The target is a BTB domain-containing protein, possibly just one domain of it, from an alga of the Closterium peracerosum-strigosum-littorale complex. Its site is a mostly helical surface near the C-terminal end, where methionines and aromatic rings lie among charged side chains.

Target sequence: MFSSGFQEERSRLVQIQDMDRATLKLLLAFMYSGVLDMTSAKSRELELLNAADKYGVEELKQYLELPLCALLSTVNAFELLRASERHDVPHLKEASVEHIIHKMDREESAIILKEMMFGDDMTERVLAGTIMERLWLSKP

Starting minibinder, 63 residues: DLSEEEEEELVKRSAKVAIEIYKEELKYVKDEKDRKIIKELMVMFAKFYDPDGDIDVEEILKI

The two are predicted to dock like this:
């Protein structure tokens, strides 16, 4: 029993080694205090989202959705869509889809969608399918 | 700079090409979860982007 708990703690420590120290500090501070220092988190939102998801800190995932939605632009909308699917953050996913459909140039988004649909990555295909379905449903 | 009609045709054409790629791929894909996903995408693309009915949805479901 005691050795079993010790073994699991060592396994968690090994997992932590693949995260930089600043991101780890922010994750631990949030777990302790429930507050994220937004100045320190700037430019680390995606890294924190990945860490929060990996370690099951769902409250931090939800906390990060609004800042990530505020970062949406034509340049990063597909990146944020992918991150939102990867990390199961549905509000960011919805905001990303809406941005792609209503804010992006259709020719530019169609090129990216074609690459996603024609490739062999099933997650990419499903994401493209989501956009294609909503594009159809958004027609007047 | 594409007109609204040209943009719709680009998307429609891409959906139809994807259906043909997926149909060929189904000959080799054995994992049932993957096959289900591929078929669901093909059916949805045909439903929305093949209004002339060139693609037989019932045939897709048999693959």
């Amino acid at each position: 029993m005691f050795s079993s708990g010790f073994q699991e703690e060592r396994s968690r420590l090994v997992q932590i080694q693949d995260m930089d120290r600043a991101t780890l500090k922010l994750l631990l501070a949030f777990m302790y205090s429930g507050v994220l220092d937004m100045t320190s988190a700037k430019s680390r939102e995606l890294e924190l989202l990945n860490a929060a998801d990996k370690y099951g800190v769902e409250e931090l995932k939800q906390y990060l959705e609004l800042p990530l939605c505020a970062l949406l632009s034509t340049v990063n909308a597909f990146e944020l869509l992918r991150a939102s699917e990867r990390h199961d953050v549905p509000h960011l996913k919805e905001a990303s889809v809406e941005h792609i459909i209503h804010k992006m140039d259709r020719e530019e988004s169609a090129i990216i969608l074609k690459e996603m649909m024609f490739g062999d990555d099933m997650t990419e295909r499903v994401l493209a399918g989501t956009i294609m379905e909503r594009l159809w449903l958004s027609k007047p | 700079d594409l007109s609204e009609e040209e943009e719709e045709e680009l998307v429609k054409r891409s959906a139809k090409v994807a259906i043909e790629i997926y149909k060929e791929e189904l000959k080799y894909v054995k994992d049932e979860k993957d096959r289900k996903i591929i078929k669901e995408l093909m059916v949805m693309f045909a439903k929305f982007y093949d209004p002339d009915g060139d693609i037989d949805v019932e045939e897709i479901l048999k693959i």

The binder meets the site mainly through two helices. All structures and changes in binding described here are computed, and none has been checked by experiment.

## Design 1: M44Q

Binder Met44, on the second helix, lies against target Gly129 and Glu133. Can the polar glutamine of M44Q take its place?

Predicted binding is reduced, and the variant has no reliable placement. An amide may cover the surface over a glycine less well than methionine does.

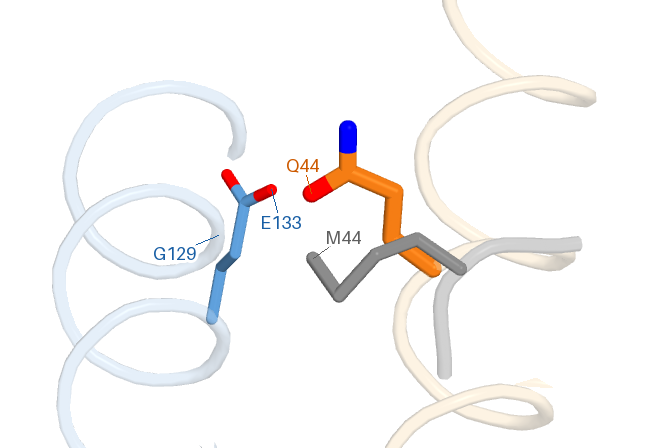
M44Q overlaid on the earlier pose near target Gly129 and Glu133, with the old side chain gray, the new one orange and target residues blue. These views use one predicted model apiece and draw its polar contacts as dashes; the text counts only contacts that most of the models share.

## Design 2: E8D+A15F

On the binder's first helix, Glu8 grazes target Lys139 and Ala15 grazes target Met132. What comes of shortening one and enlarging the other in E8D+A15F?

The modelled interface deteriorates. With the binder's position uncertain, this pair alone cannot show which mutation is responsible.

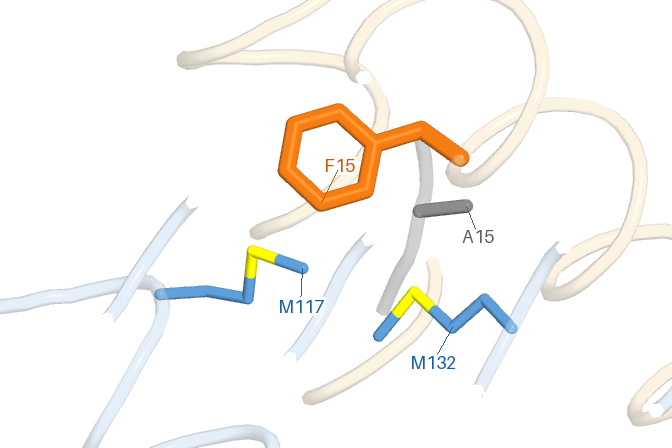
A15F with target Met117 and Met132.

## Design 3: I21K

Binder Ile21, on the first helix, rests against target Phe118. How does I21K fare beside that ring?

It is inferior by the score. No dependable complex emerges, so contacts cannot explain the result.

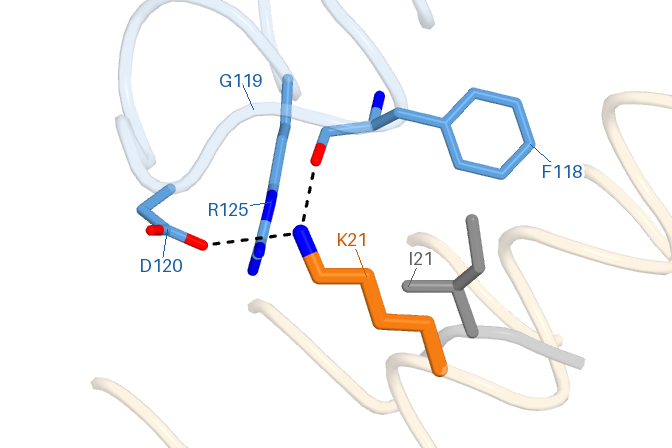
I21K with target Phe118, Asp120 and Arg125.

## Design 4: A15F

Binder Ala15 only just reaches target Met132. What does A15F do by itself?

This design is predicted to bind more weakly, with no settled pose. The ring may be too bulky here, which could also account for design 2.

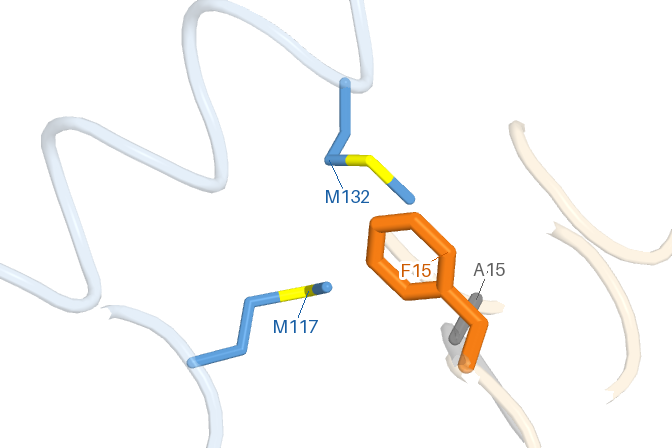
A15F overlaid on the earlier pose near target Met117 and Met132.

## Design 5: D34G

Binder Asp34, on the second helix, touches target Met122. What happens when D34G removes its side chain?

Predicted binding is reduced, and the arrangement is uncertain. Glycine probably gives up the contact and may also loosen the helix.

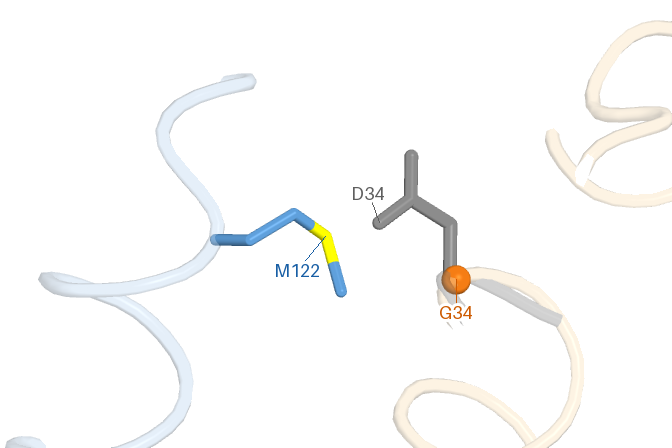
D34G overlaid on the earlier pose near target Met122.

## Design 6: A18I+L41F

Binder Ala18 sits against target Met117 and Phe118, and binder Leu41 against target Arg125. How does the site receive the larger hydrophobic side chains of A18I+L41F?

The modelled interface deteriorates, leaving no trustworthy pose. Crowding is plausible at either position.

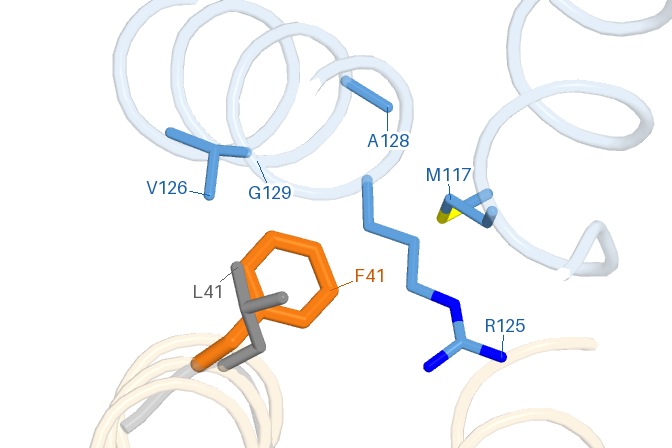
L41F overlaid on the earlier pose near target Met117, Arg125 and Gly129.

## Design 7: L2M

Binder Leu2, in the opening loop, contacts target Glu107. Does a swap as mild as L2M matter?

It does: the variant is inferior by the score. It cannot be placed reliably, and the cause is unclear.

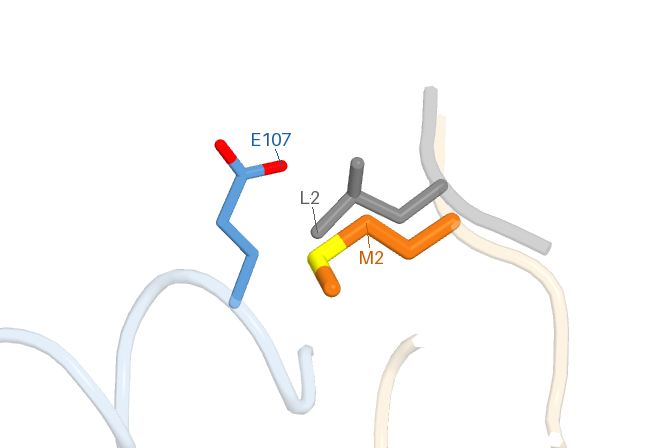
L2M with target Glu107.

## Design 8: E7D+F45I

Binder Glu7 touches target Arg106 and lies near the similarly charged Asp105, while binder Phe45 covers target Met117, Gly129 and Met132. What follows when E7D+F45I shrinks both?

Predicted binding is reduced, so the starting design remains the running best. No firm pose is available; losing the ring may matter, but neither mutation is isolated.

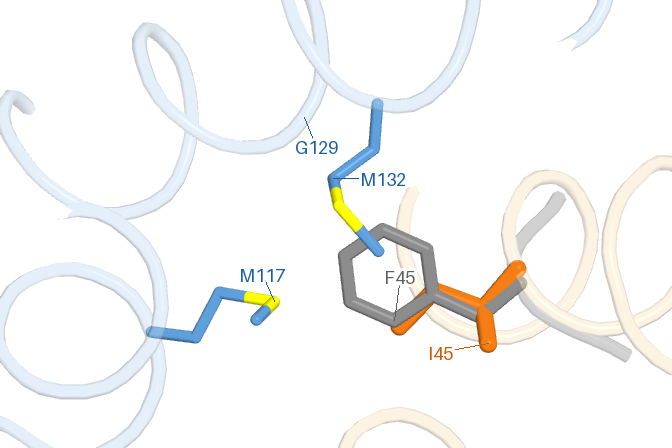
F45I overlaid on the earlier pose near target Met117, Gly129 and Met132.

## Design 9: S14D+I21K

Binder Ser14, on the first helix, brushes target Lys114, Met117 and Phe118, and binder Ile21 leans on that same phenylalanine. What do the two charges of S14D+I21K bring?

The modelled interface improves greatly, and both mutations enter the running best. Asp14 settles against target Lys114, while Lys21 keeps the Phe118 contact despite nearing the positive target Arg125. Elsewhere, binder Glu25 approaches the negative target Asp120, and binder Leu10 and Ala18 lose target Ala110 and Met117, respectively.

Since I21K alone is unfavorable, Asp14 appears to make the difference, probably because an acid suits the neighboring lysine. Whether Lys21 helps in its company is unknown.

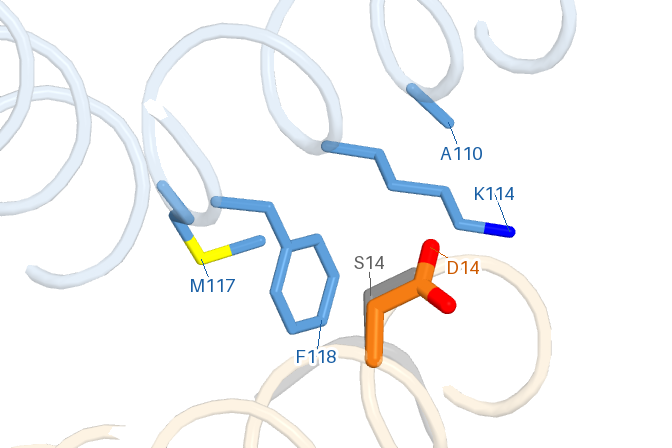
S14D with target Ala110, Lys114, Met117 and Phe118.

## Design 10: M44Q

In the new running best, binder Met44 still covers target Gly129 and Glu133. How does M44Q behave in this setting?

It is predicted to bind far more weakly and again lacks a dependable pose. Losses in two backgrounds suggest that glutamine fits this patch poorly.

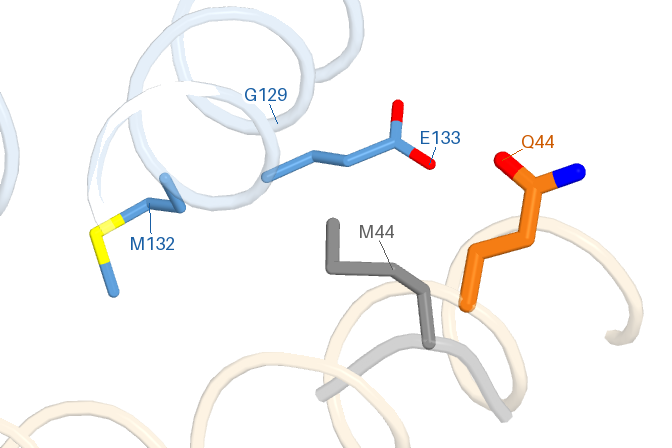
M44Q overlaid on the earlier pose near target Gly129, Met132 and Glu133.

## Design 11: V11L

Binder Val11, on the first helix, now contacts target Met132 and Leu135. What does the extra carbon of V11L do?

Predicted binding is improved, and V11L joins the running best. Leu11 retains Met132 but not Leu135, and binder Phe48 loses target Glu133. Leucine may fit more snugly or favor the helix, but the contacts do not explain the gain.

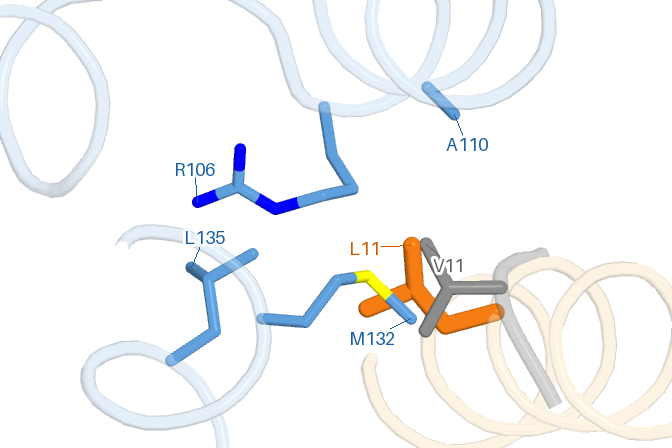
V11L with target Arg106, Ala110, Met132 and Leu135.

## Design 12: A18D

Binder Ala18 lies against target Phe118, one helical turn from binder Asp14. How does another acid, A18D, fare here?

The modelled interface deteriorates sharply, with no reliable placement. Burying a charge beside the ring is probably costly, and together with design 6 this hints that the position suits something small and nonpolar.

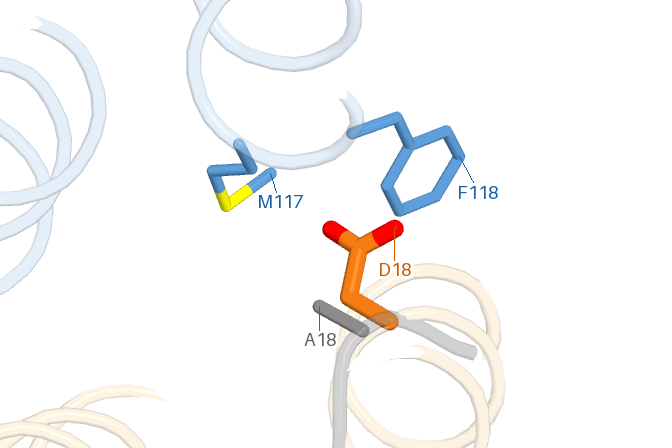
A18D overlaid on the earlier pose near target Met117 and Phe118.

## Design 13: L11Y+F48G

Binder Leu11 touches target Met132, and binder Phe48 meets target Trp136. What results when L11Y+F48G adds one ring and removes another?

The pair is inferior by the score. Tyr11 reaches target Ala110, Met132 and Leu135, but Gly48 hardly meets Trp136. Binder Lys47 picks up that tryptophan and binder Phe45 gains target Gly129, while binder Ile37 loses target Val126. The missing aromatic contact may outweigh the gains, though tyrosine could also be at fault.

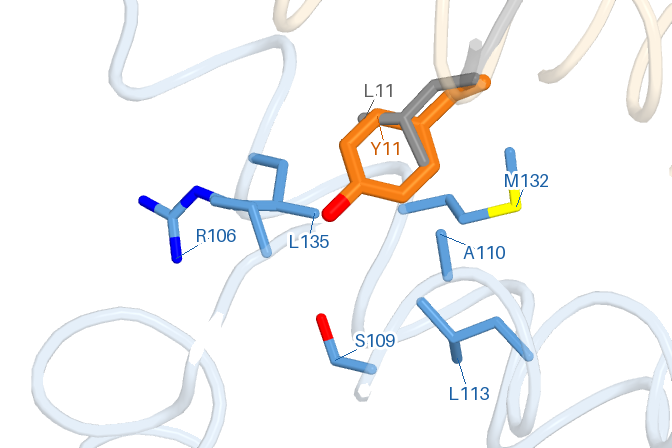
L11Y with target Ala110, Met132 and Leu135.

## Design 14: V17S+M44T

Binder Val17 contacts target Phe118, and binder Met44 spans target Gly129 and Glu133. Can the small hydroxyl side chains of V17S+M44T stand in?

Predicted binding is essentially unchanged, and neither is carried forward. Ser17 keeps Phe118, whereas Thr44 only skims Glu133. Binder Asp14 forms a salt bridge with target Lys114, and binder Phe45 and Phe48 take up Gly129 and Glu133. These neighbors may compensate, so methionine does not appear indispensable.

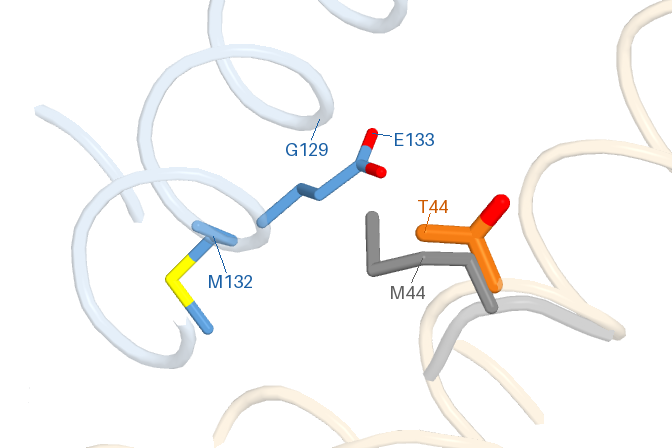
M44T with target Gly129, Met132 and Glu133.

## Design 15: E8D+F45Y

Binder Glu8 now forms a salt bridge with target Lys139, and binder Phe45 rests on target Met117 and Met132. What is the effect of E8D+F45Y?

The design is about level by the score, so the running best stands. Asp8 preserves the bridge, and Tyr45 holds both methionines and adds target Gly129, although binder Asp34 and Ile37 lose target Met122 and Val126. Keeping an acid and a ring probably preserves what matters.

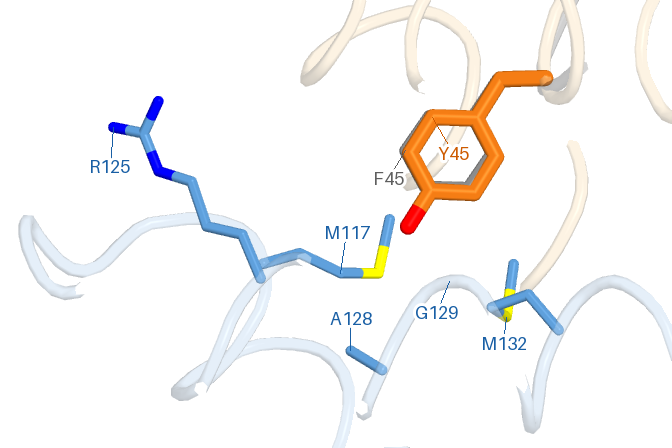
F45Y with target Met117, Gly129 and Met132.

## Design 16: D34E+Y49A

Binder Asp34 touches target Met122. Binder Tyr49 lies against target Met132 and Trp136 and hydrogen-bonds to the Met132 backbone. Where does D34E+Y49A leave the interface?

The variant is predicted to bind more weakly. Neither new residue holds a lasting target contact, and binder Glu7 nears the like-charged target Glu107. A new salt bridge from binder Glu4 to target Arg106 apparently cannot compensate. Losing tyrosine is a likely cost, but Glu34 may contribute.

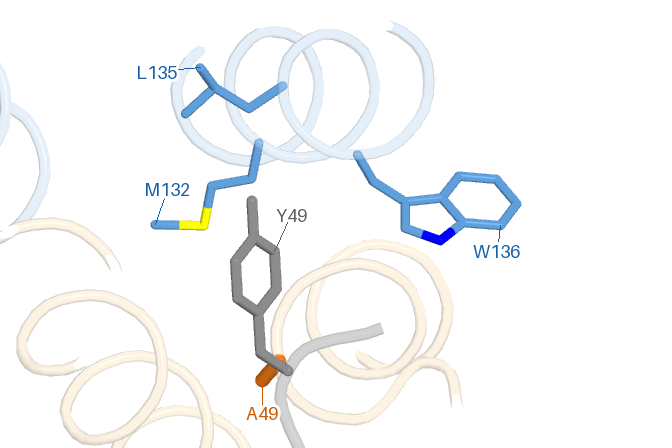
Y49A with target Met132, Leu135 and Trp136.

## The resulting binder

The overall best is design 11, carrying V11L+S14D+I21K. It is predicted to bind far more tightly than the start, and its interface is modelled with confidence.

Final sequence: DLSEEEEEELLKRDAKVAIEKYKEELKYVKDEKDRKIIKELMVMFAKFYDPDGDIDVEEILKI

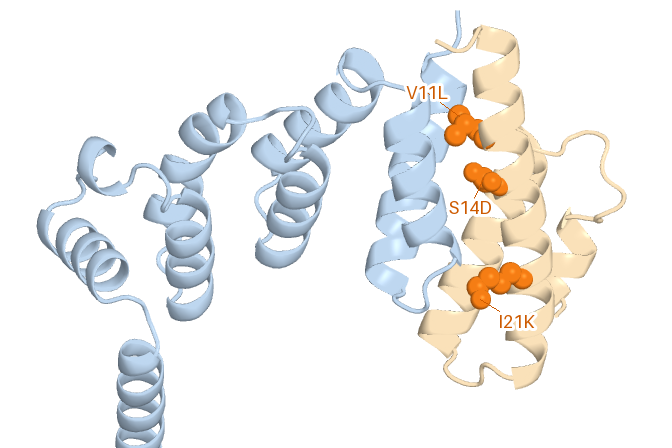
The whole final complex, with the target pale blue, the binder pale orange and the side chains changed by V11L+S14D+I21K as orange spheres.

The predictions favor a hydrophobic center with complementary charges around it. On the binder's first helix, that means leucine at 11 against target Met132, alanine at 18 against Phe118, and aspartate at 14 beside Lys114, tested only together with lysine at 21. Acids at binder positions 8 and 25 pair with target Lys139 and Arg125, while binder Tyr22 hydrogen-bonds to the target Met117 backbone; positions 22 and 25 are untested.

On the second helix, they favor phenylalanine or tyrosine at 45 over the target's methionines, and keeping binder Phe48 and Tyr49 at target Trp136, binder Asp34 at target Met122, and binder Met44 over target Gly129. They argue against phenylalanine at binder position 15, aspartate at 18, glycine at 34, glutamine at 44 and methionine at 2. Removing the rings at 45, 48 or 49 also looks unfavorable, though that evidence comes only from paired mutations.